Biochemist: The target is the glycine cleavage system transcriptional repressor: MSTPTVREQFLVISALGANPMELTNVLCRASHENRCAVVTSRLTRHGECSALILEISGSWDALARLEGSLPSLAKKHAFTVNVVRSAALENRPQALPYVAYVSSAYRSDIINELCQFFMDHNVELENLTCDTYQAPQTGGTMLNATFTVTLPAGVQISWLRDQFLDFADALNLDALIEPWRPQNPM

The starting nanobody, numbered sequentially, is: QVQLVETGGGLVQPGGSLRLSCAASGFTSDDYSAGWARQVPGKGLEWVSRIRPDGKIKYQDSVKGRFTISRDNAKSTVYLQMNSLKPEDTAVYYCAKTKLEDGKLKPLWGQGTQVTVSS

A model of the two together, with the target as the first chain:
């Protein structure tokens, strides 16, 4: 008879505000003052708005205090905040991550079509970056997307690569999928 | 710095032929795919033909049977043989090669070459 495993608890905090430095300072200070630890953070500017995602660890009572402080901090510093409790993922068979690279003339459905492809193949998405830009030579709008994904157990990369490349061709995308390397974004 | 240079454009009558060439100037060792796109004045860019990373060749439906893409890796050159040209093929033709740079798949474009099909 095995003992139950207690999974570690986290807060996931998302925030939107005008000032990226203030947003980060306020939330990270609140974490420290409540004896919590920032495990990951990602900040992105989007015009006059900034978005911050934090993963925060701590004892359940420290996390509760931090969570309880967020509404007043958001009001005081004029930002929007959402928070959820999350648990560490259960142990799974180790699977190597892969990176799917996509380049194409812009179409608004490219990201959702690719997500559907990965969902249909039980591929898990770990990270997505997507940018649009004007190609200086052509003046056309281009899309660049990078998906960091984890393959399900028992799926061979050679088979999935063939399916992915055929799918990308049907959508008229330039695409490549390869094993994750330390220089890749995660 | 690697640059792509297209040559072979020009004025041709309907039914005529042209052969476009795209040569890389400088070093290029990690070419993942290569292709041709065209831009009709006042319209967006549309692909014409490309060689996929797995080596398969694809053509836009409107050019199938008339255009042939080929590659000479020893010369770092990509060609587009265009036969049975029609007025609707009139466009600036751009060569593109894609490469993985800084964790992103990025196209490298040439400067374009004008193809004009008219009587």
């Amino acid at each position: 008879m095995s003992t139950p495993t207690v999974r570690e608890q986290f807060l996931v905090i998302s925030a939107l505000g005008a000032n990226p430095m203030e947003l980060t300072n306020v939330l990270c200070r609140a974490s420290h003052e409540n004896r919590c630890a920032v495990v990951t953070s990602r900040l992105t500017r989007h015009g006059e708005c900034s978005a911050l995602i934090l993963e925060i660890s701590g004892s359940w009572d420290a996390l509760a205090r931090l969570e309880g402080s967020l509404p007043s901090l958001a009001k005081k510093h004029a930002f929007t905040v959402n928070v959820v409790r999350s648990a560490a993922l259960e142990n799974r068979p180790q699977a190597l991550p892969y990176v799917a690279y996509v380049s194409s003339a812009y179409r608004s459905d490219i990201i959702n079509e690719l997500c559907q492809f990965f969902m249909d193949h039980n591929v898990e998405l770990e990270n997505l970056t997507c940018d649009t830009y004007q190609a200086p030579q052509t003046g056309g709008t281009m899309l660049n997307a990078t998906f960091t994904v984890t393959l399900p157990a028992g799926v061979q990369i050679s088979w999935l690569r063939d399916q992915f490349l055929d799918f990308a061709d049907a959508l008229n995308l330039d695409a490549l999928i390869e094993p994750w390397r330390p220089q890749n974004p995660m | 710095q690697v640059q792509l240079v297209e040559t072979g454009g020009g004025l041709v009558q309907p039914g005529g032929s042209l052969r476009l060439s795209c040569a890389a100037s400088g070093f290029t060792s990690d070419d993942y795919s290569a292709g041709w796109a065209r831009q009709v004045p006042g319209k967006g860019l549309e692909w014409v033909s490309r060689i996929r990373p797995d080596g398969k060749i694809k053509y836009q439906d409107s050019v199938k049977g008339r255009f042939t893409i080929s590659r000479d890796n020893a010369k770092s050159t990509v060609y587009l043989q265009m036969n049975s040209l029609k007025p609707e093929d009139t466009a600036v033709y751009y060569c593109a090669k894609t490469k993985l740079e800084d964790g992103k798949l990025k196209p490298l474009w040439g400067q374009g070459t004008q193809v004009t099909v008219s009587s």

Structural biologist: All the structures and binding effects we discuss are computed predictions, not laboratory measurements.

Biochemist: Could Arg50→Tyr + Arg52→Lys + Pro53→Thr + Lys106→Leu boost the nanobody's affinity?

Structural biologist: No, it likely reduces binding. Three mutations sit in the CDR2 loop and the other in CDR3, but neither design is placed reliably on the target, so contacts cannot explain it.

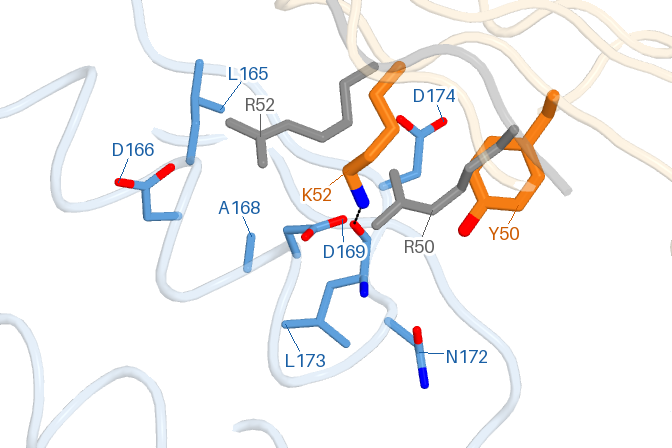
Arg52→Lys and Arg50→Tyr, with old side chains gray and new ones orange, near target residues including Asp166, Asp169 and Asp174 in blue. Dashes in these pictures mark polar contacts in a single prediction; the text goes by what most predictions agree on, which may be fewer bonds.

Biochemist: Rank Arg50→Ile alone against the start: which binds more strongly?

Structural biologist: The start is predicted to. That suggests arginine is useful here, though there is still no dependable binding geometry to show why.

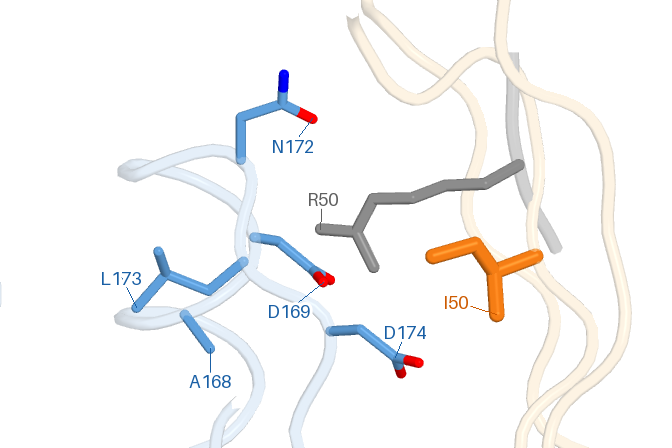
Arg50→Ile near target Asp169, Asn172 and Asp174.

Biochemist: Any binding penalty from Asp31→Arg + Pro107→Glu?

Structural biologist: None; it's a predicted gain, and this becomes the current lead. A defined interface now appears. Arg31 in CDR1 forms a salt bridge with target Glu178, which the old aspartate might have repelled. Glu107 in CDR3 rests against target Ser103, Met142 and Asp174, and its backbone hydrogen-bonds to Tyr133. Both new residues also sit near like charges, target Arg181 and Asp174 respectively. Either mutation could be responsible for the gain.

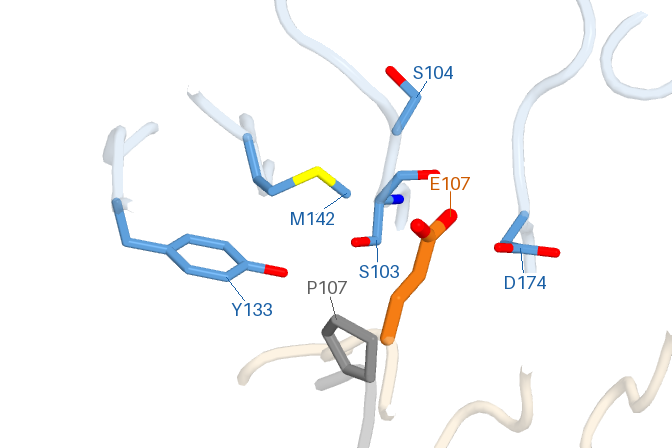
Pro107→Glu near target Ser103, Tyr133, Met142 and Asp174.

Biochemist: Does Arg50→Leu + Lys106→Asn bind more tightly than the current lead?

Structural biologist: No, modelled binding is weaker. Arg50 has a salt bridge to target Asp174 and a hydrogen bond to the Leu173 backbone, while the binder's Lys106 only grazes the surface. The variant has no reliable placement, plausibly because leucine's side chain can make neither bond.

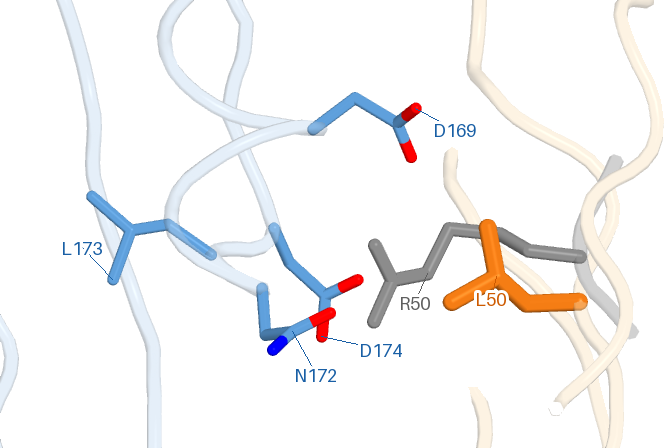
Arg50→Leu near target Leu173 and Asp174.

Biochemist: Could Thr98→Pro + Lys106→Tyr strengthen binding?

Structural biologist: Yes, it likely does, and both CDR3 mutations are kept. Pro98 lies against target Asp174, as threonine did. Tyr106 settles against target Tyr133, which lysine only brushed, so aromatic packing may help, though this round doesn't isolate it. Among other shifts, framework Tyr94 gains a hydrogen bond to the backbone of target Gln137, while binder Ser33 loses one to target Asp174.

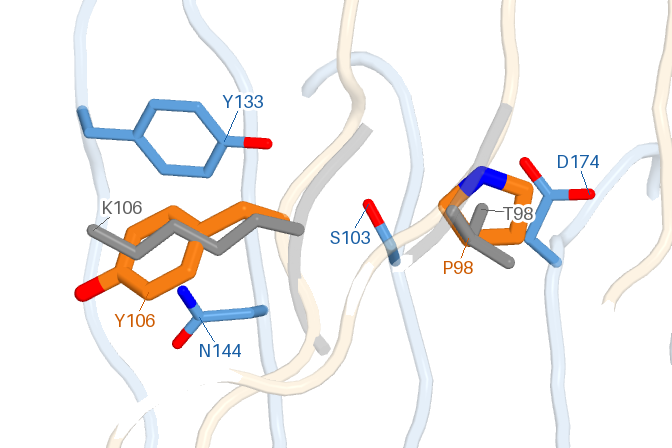
Lys106→Tyr and Thr98→Pro near target Tyr133 and Asp174.

Biochemist: Which binds more strongly, Tyr106→Trp + Glu107→Pro or the current lead?

Structural biologist: The current lead, by prediction. Both new residues touch target Tyr133, but proline gives up Glu107's hydrogen bonds to target Ser103 and Tyr133 and its contact with Met142. Proline has neither a polar side chain nor a backbone NH, which may explain the loss.

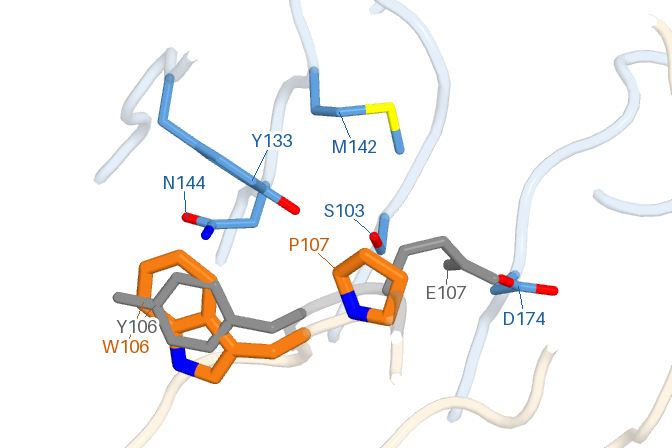
Glu107→Pro and Tyr106→Trp near target Ser103, Tyr133 and Met142.

Biochemist: Is there a cost to Ser33→Gly?

Structural biologist: No, binding is expected to improve, so glycine stays. This CDR1 serine only skims target Asp174, and glycine makes no lasting contact. Elsewhere, binder Arg52, Asp54 and Leu105 gain packing against target Asp169, Leu165 and Leu176 respectively, while binder Lys56 loses a salt bridge to target Asp166. Removing the side chain may let the loops settle differently.

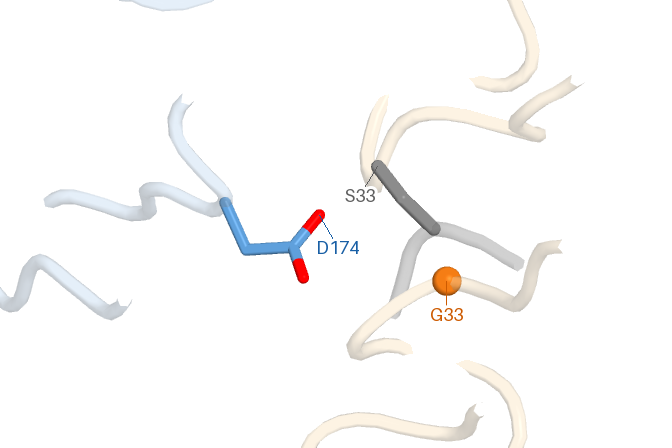
Ser33→Gly near target Asp174.

Biochemist: Does Thr28→Ile + Tyr32→Leu + Lys58→Ser + Lys99→Ile tighten binding?

Structural biologist: Yes, computed binding is tighter, and all four carry forward. Positions 28 in CDR1 and 99 in CDR3 have no stable target contact before or after. Leu32 takes over tyrosine's packing against target Leu176. In CDR2, Ser58 hydrogen-bonds to target Asp169 but gives up lysine's salt bridge there and its bond to Asn172. These contacts don't explain the gain.

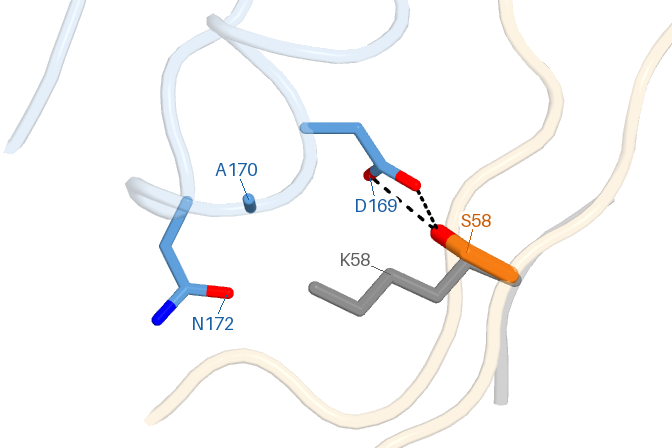
Lys58→Ser near target Asp169 and Asn172.

Biochemist: Could Arg50→Lys + Tyr106→Leu raise affinity?

Structural biologist: No, it likely lowers it. Arg50 now bridges target Asp169 and Asp174. Lysine keeps only the Asp174 bridge, adding a hydrogen bond to the Asn172 backbone. Arginine's broad charged group may span the acids better, but Leu106 could also be at fault, although it still touches target Tyr133.

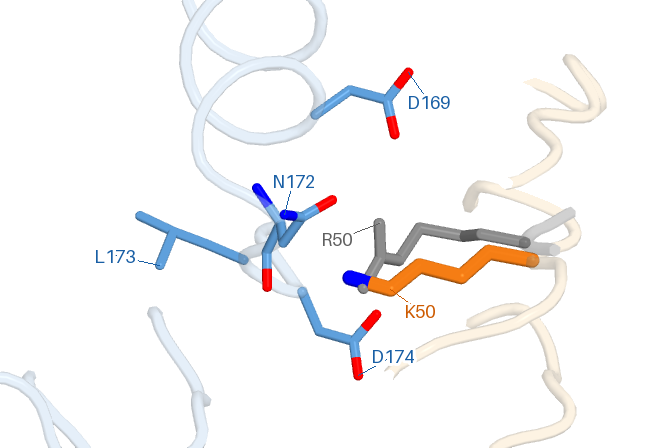
Arg50→Lys near target Asp169, Asn172 and Asp174.

Biochemist: How does Leu100→His + Tyr106→Leu rank against the current lead?

Structural biologist: The current lead is predicted to bind more strongly. His100 in CDR3 keeps leucine's contact with target Tyr101 and adds a hydrogen bond, while Leu106 touches target Asn144 as well as Tyr133. The added contacts don't account for a loss; giving up the aromatic ring at 106 or hydrophobicity at 100 might.

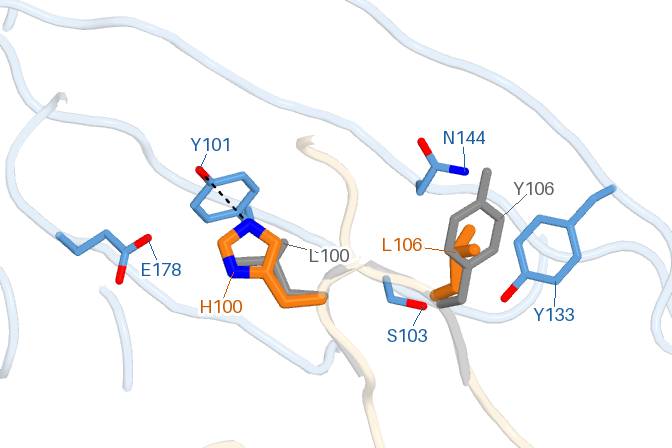
Tyr106→Leu and Leu100→His near target Tyr101, Tyr133 and Asn144.

Biochemist: Any penalty from Leu105→Met?

Structural biologist: None; it's a modelled gain, and it joins the current lead. Like leucine, this CDR3 methionine lies against target Tyr101, Val102, Ser103 and Asp174, with its backbone bonded to Asn144. It also reaches Ala175, suggesting that a longer, flexible side chain fits these strands better.

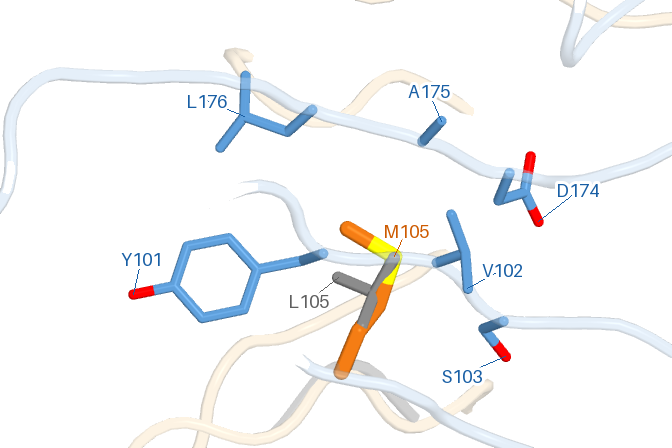
Leu105→Met near target Tyr101, Val102, Ser103, Asp174 and Ala175.

Biochemist: Does the Gly33→Ser variant bind more tightly?

Structural biologist: No, predicted binding is weaker. Serine adds a hydrogen bond to target Asp174 where glycine has none, but binder Glu107 loses its packing on that residue. As in the earlier round, leaving room here seems more valuable than a hydroxyl.

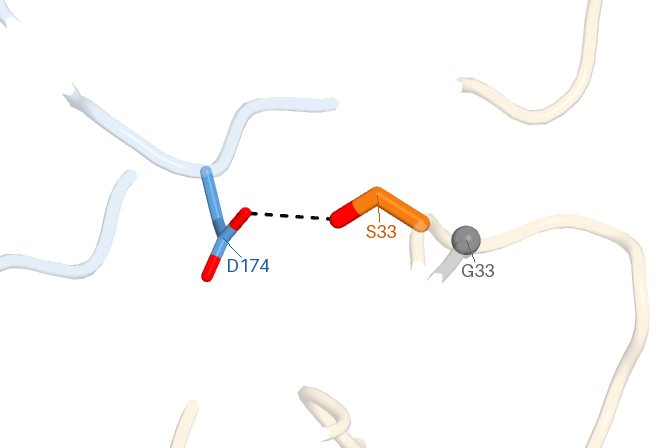
Gly33→Ser near target Asp174.

Biochemist: Could Lys104→His boost binding?

Structural biologist: No, it likely reduces it. This CDR3 lysine forms a salt bridge with target Asp131, whereas histidine hydrogen-bonds to Thr146. Being shorter and mostly uncharged, histidine probably cannot replace the charge pairing.

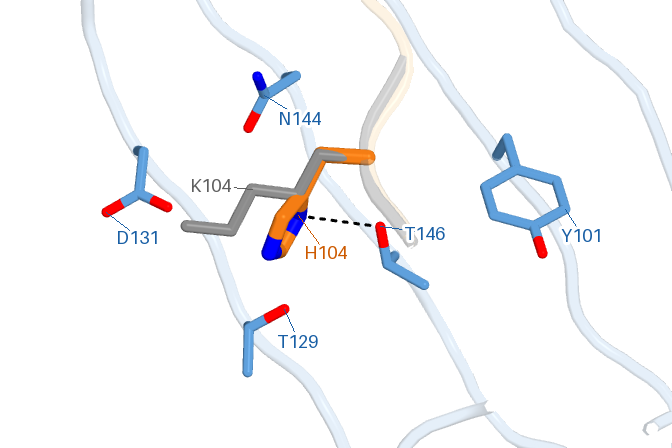
Lys104→His near target Asp131 and Thr146.

Biochemist: Which is stronger, Tyr106→Phe or the current lead?

Structural biologist: The predictions favor the current lead. Both rings rest on target Tyr133, so direct contact doesn't explain it. Despite some new contacts elsewhere, binder Arg52 loses its salt bridge to target Asp169, and binder Tyr94 its hydrogen bond to target Gln137. The hydroxyl may matter indirectly.

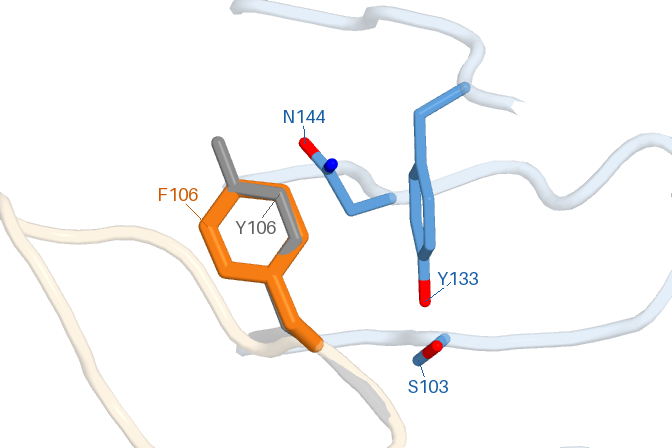
Tyr106→Phe near target Ser103, Tyr133 and Asn144.

Biochemist: Any binding penalty from Arg50→Trp + Asp54→Val?

Structural biologist: Yes, a large predicted one. Trp50 touches and hydrogen-bonds to target Asp174, but arginine's salt bridges are gone. Val54 in CDR2 removes a like charge near target Asp162 yet loses contact with Leu165. Binder Met105 also loses its backbone bond to target Asn144. A bulky neutral ring probably suits the acidic patch poorly, though either mutation may contribute.

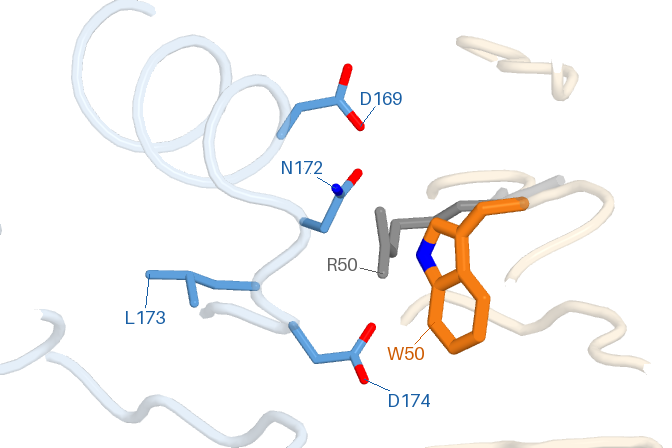
Arg50→Trp near target Asp169, Asn172 and Asp174.

Biochemist: Which design comes out best overall?

Structural biologist: The lead that gains Leu105→Met, predicted to bind far better than the start and with a confidently modelled interface: QVQLVETGGGLVQPGGSLRLSCAASGFISDRLGAGWARQVPGKGLEWVSRIRPDGKISYQDSVKGRFTISRDNAKSTVYLQMNSLKPEDTAVYYCAKPILEDGKMYELWGQGTQVTVSS

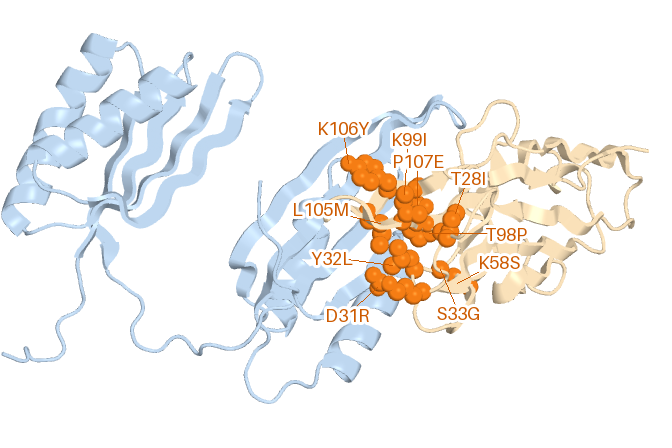
The final complex, with the target pale blue, the binder pale orange and side chains that differ from the start as orange spheres.

Biochemist: So what does this target want from a binder?

Structural biologist: The predictions favor positive side chains facing its acids: binder Arg50 at target Asp169 and Asp174, Arg52 at the helix residues Asp166 and Asp169, Arg31 at Glu178, and Lys104 at Asp131.

Along the target's strands, they favor a closely fitting CDR3, with flexible, hydrophobic Met105, aromatic Tyr106 against target Tyr133, and Glu107 hydrogen-bonding through both side chain and backbone. Binder Leu32 and Pro53 cover target Leu176, while framework Tyr94 and Trp109 meet the target's Gln137 and Thr138 loop.

They disfavor serine in place of binder Gly33, histidine at 104 and even phenylalanine at 106. Every variant replacing Arg50 also fares worse, as does the one restoring Pro107, though most carry other mutations too. An extra hydrogen bond is no guarantee of better predicted binding, especially when it costs a salt bridge or packing.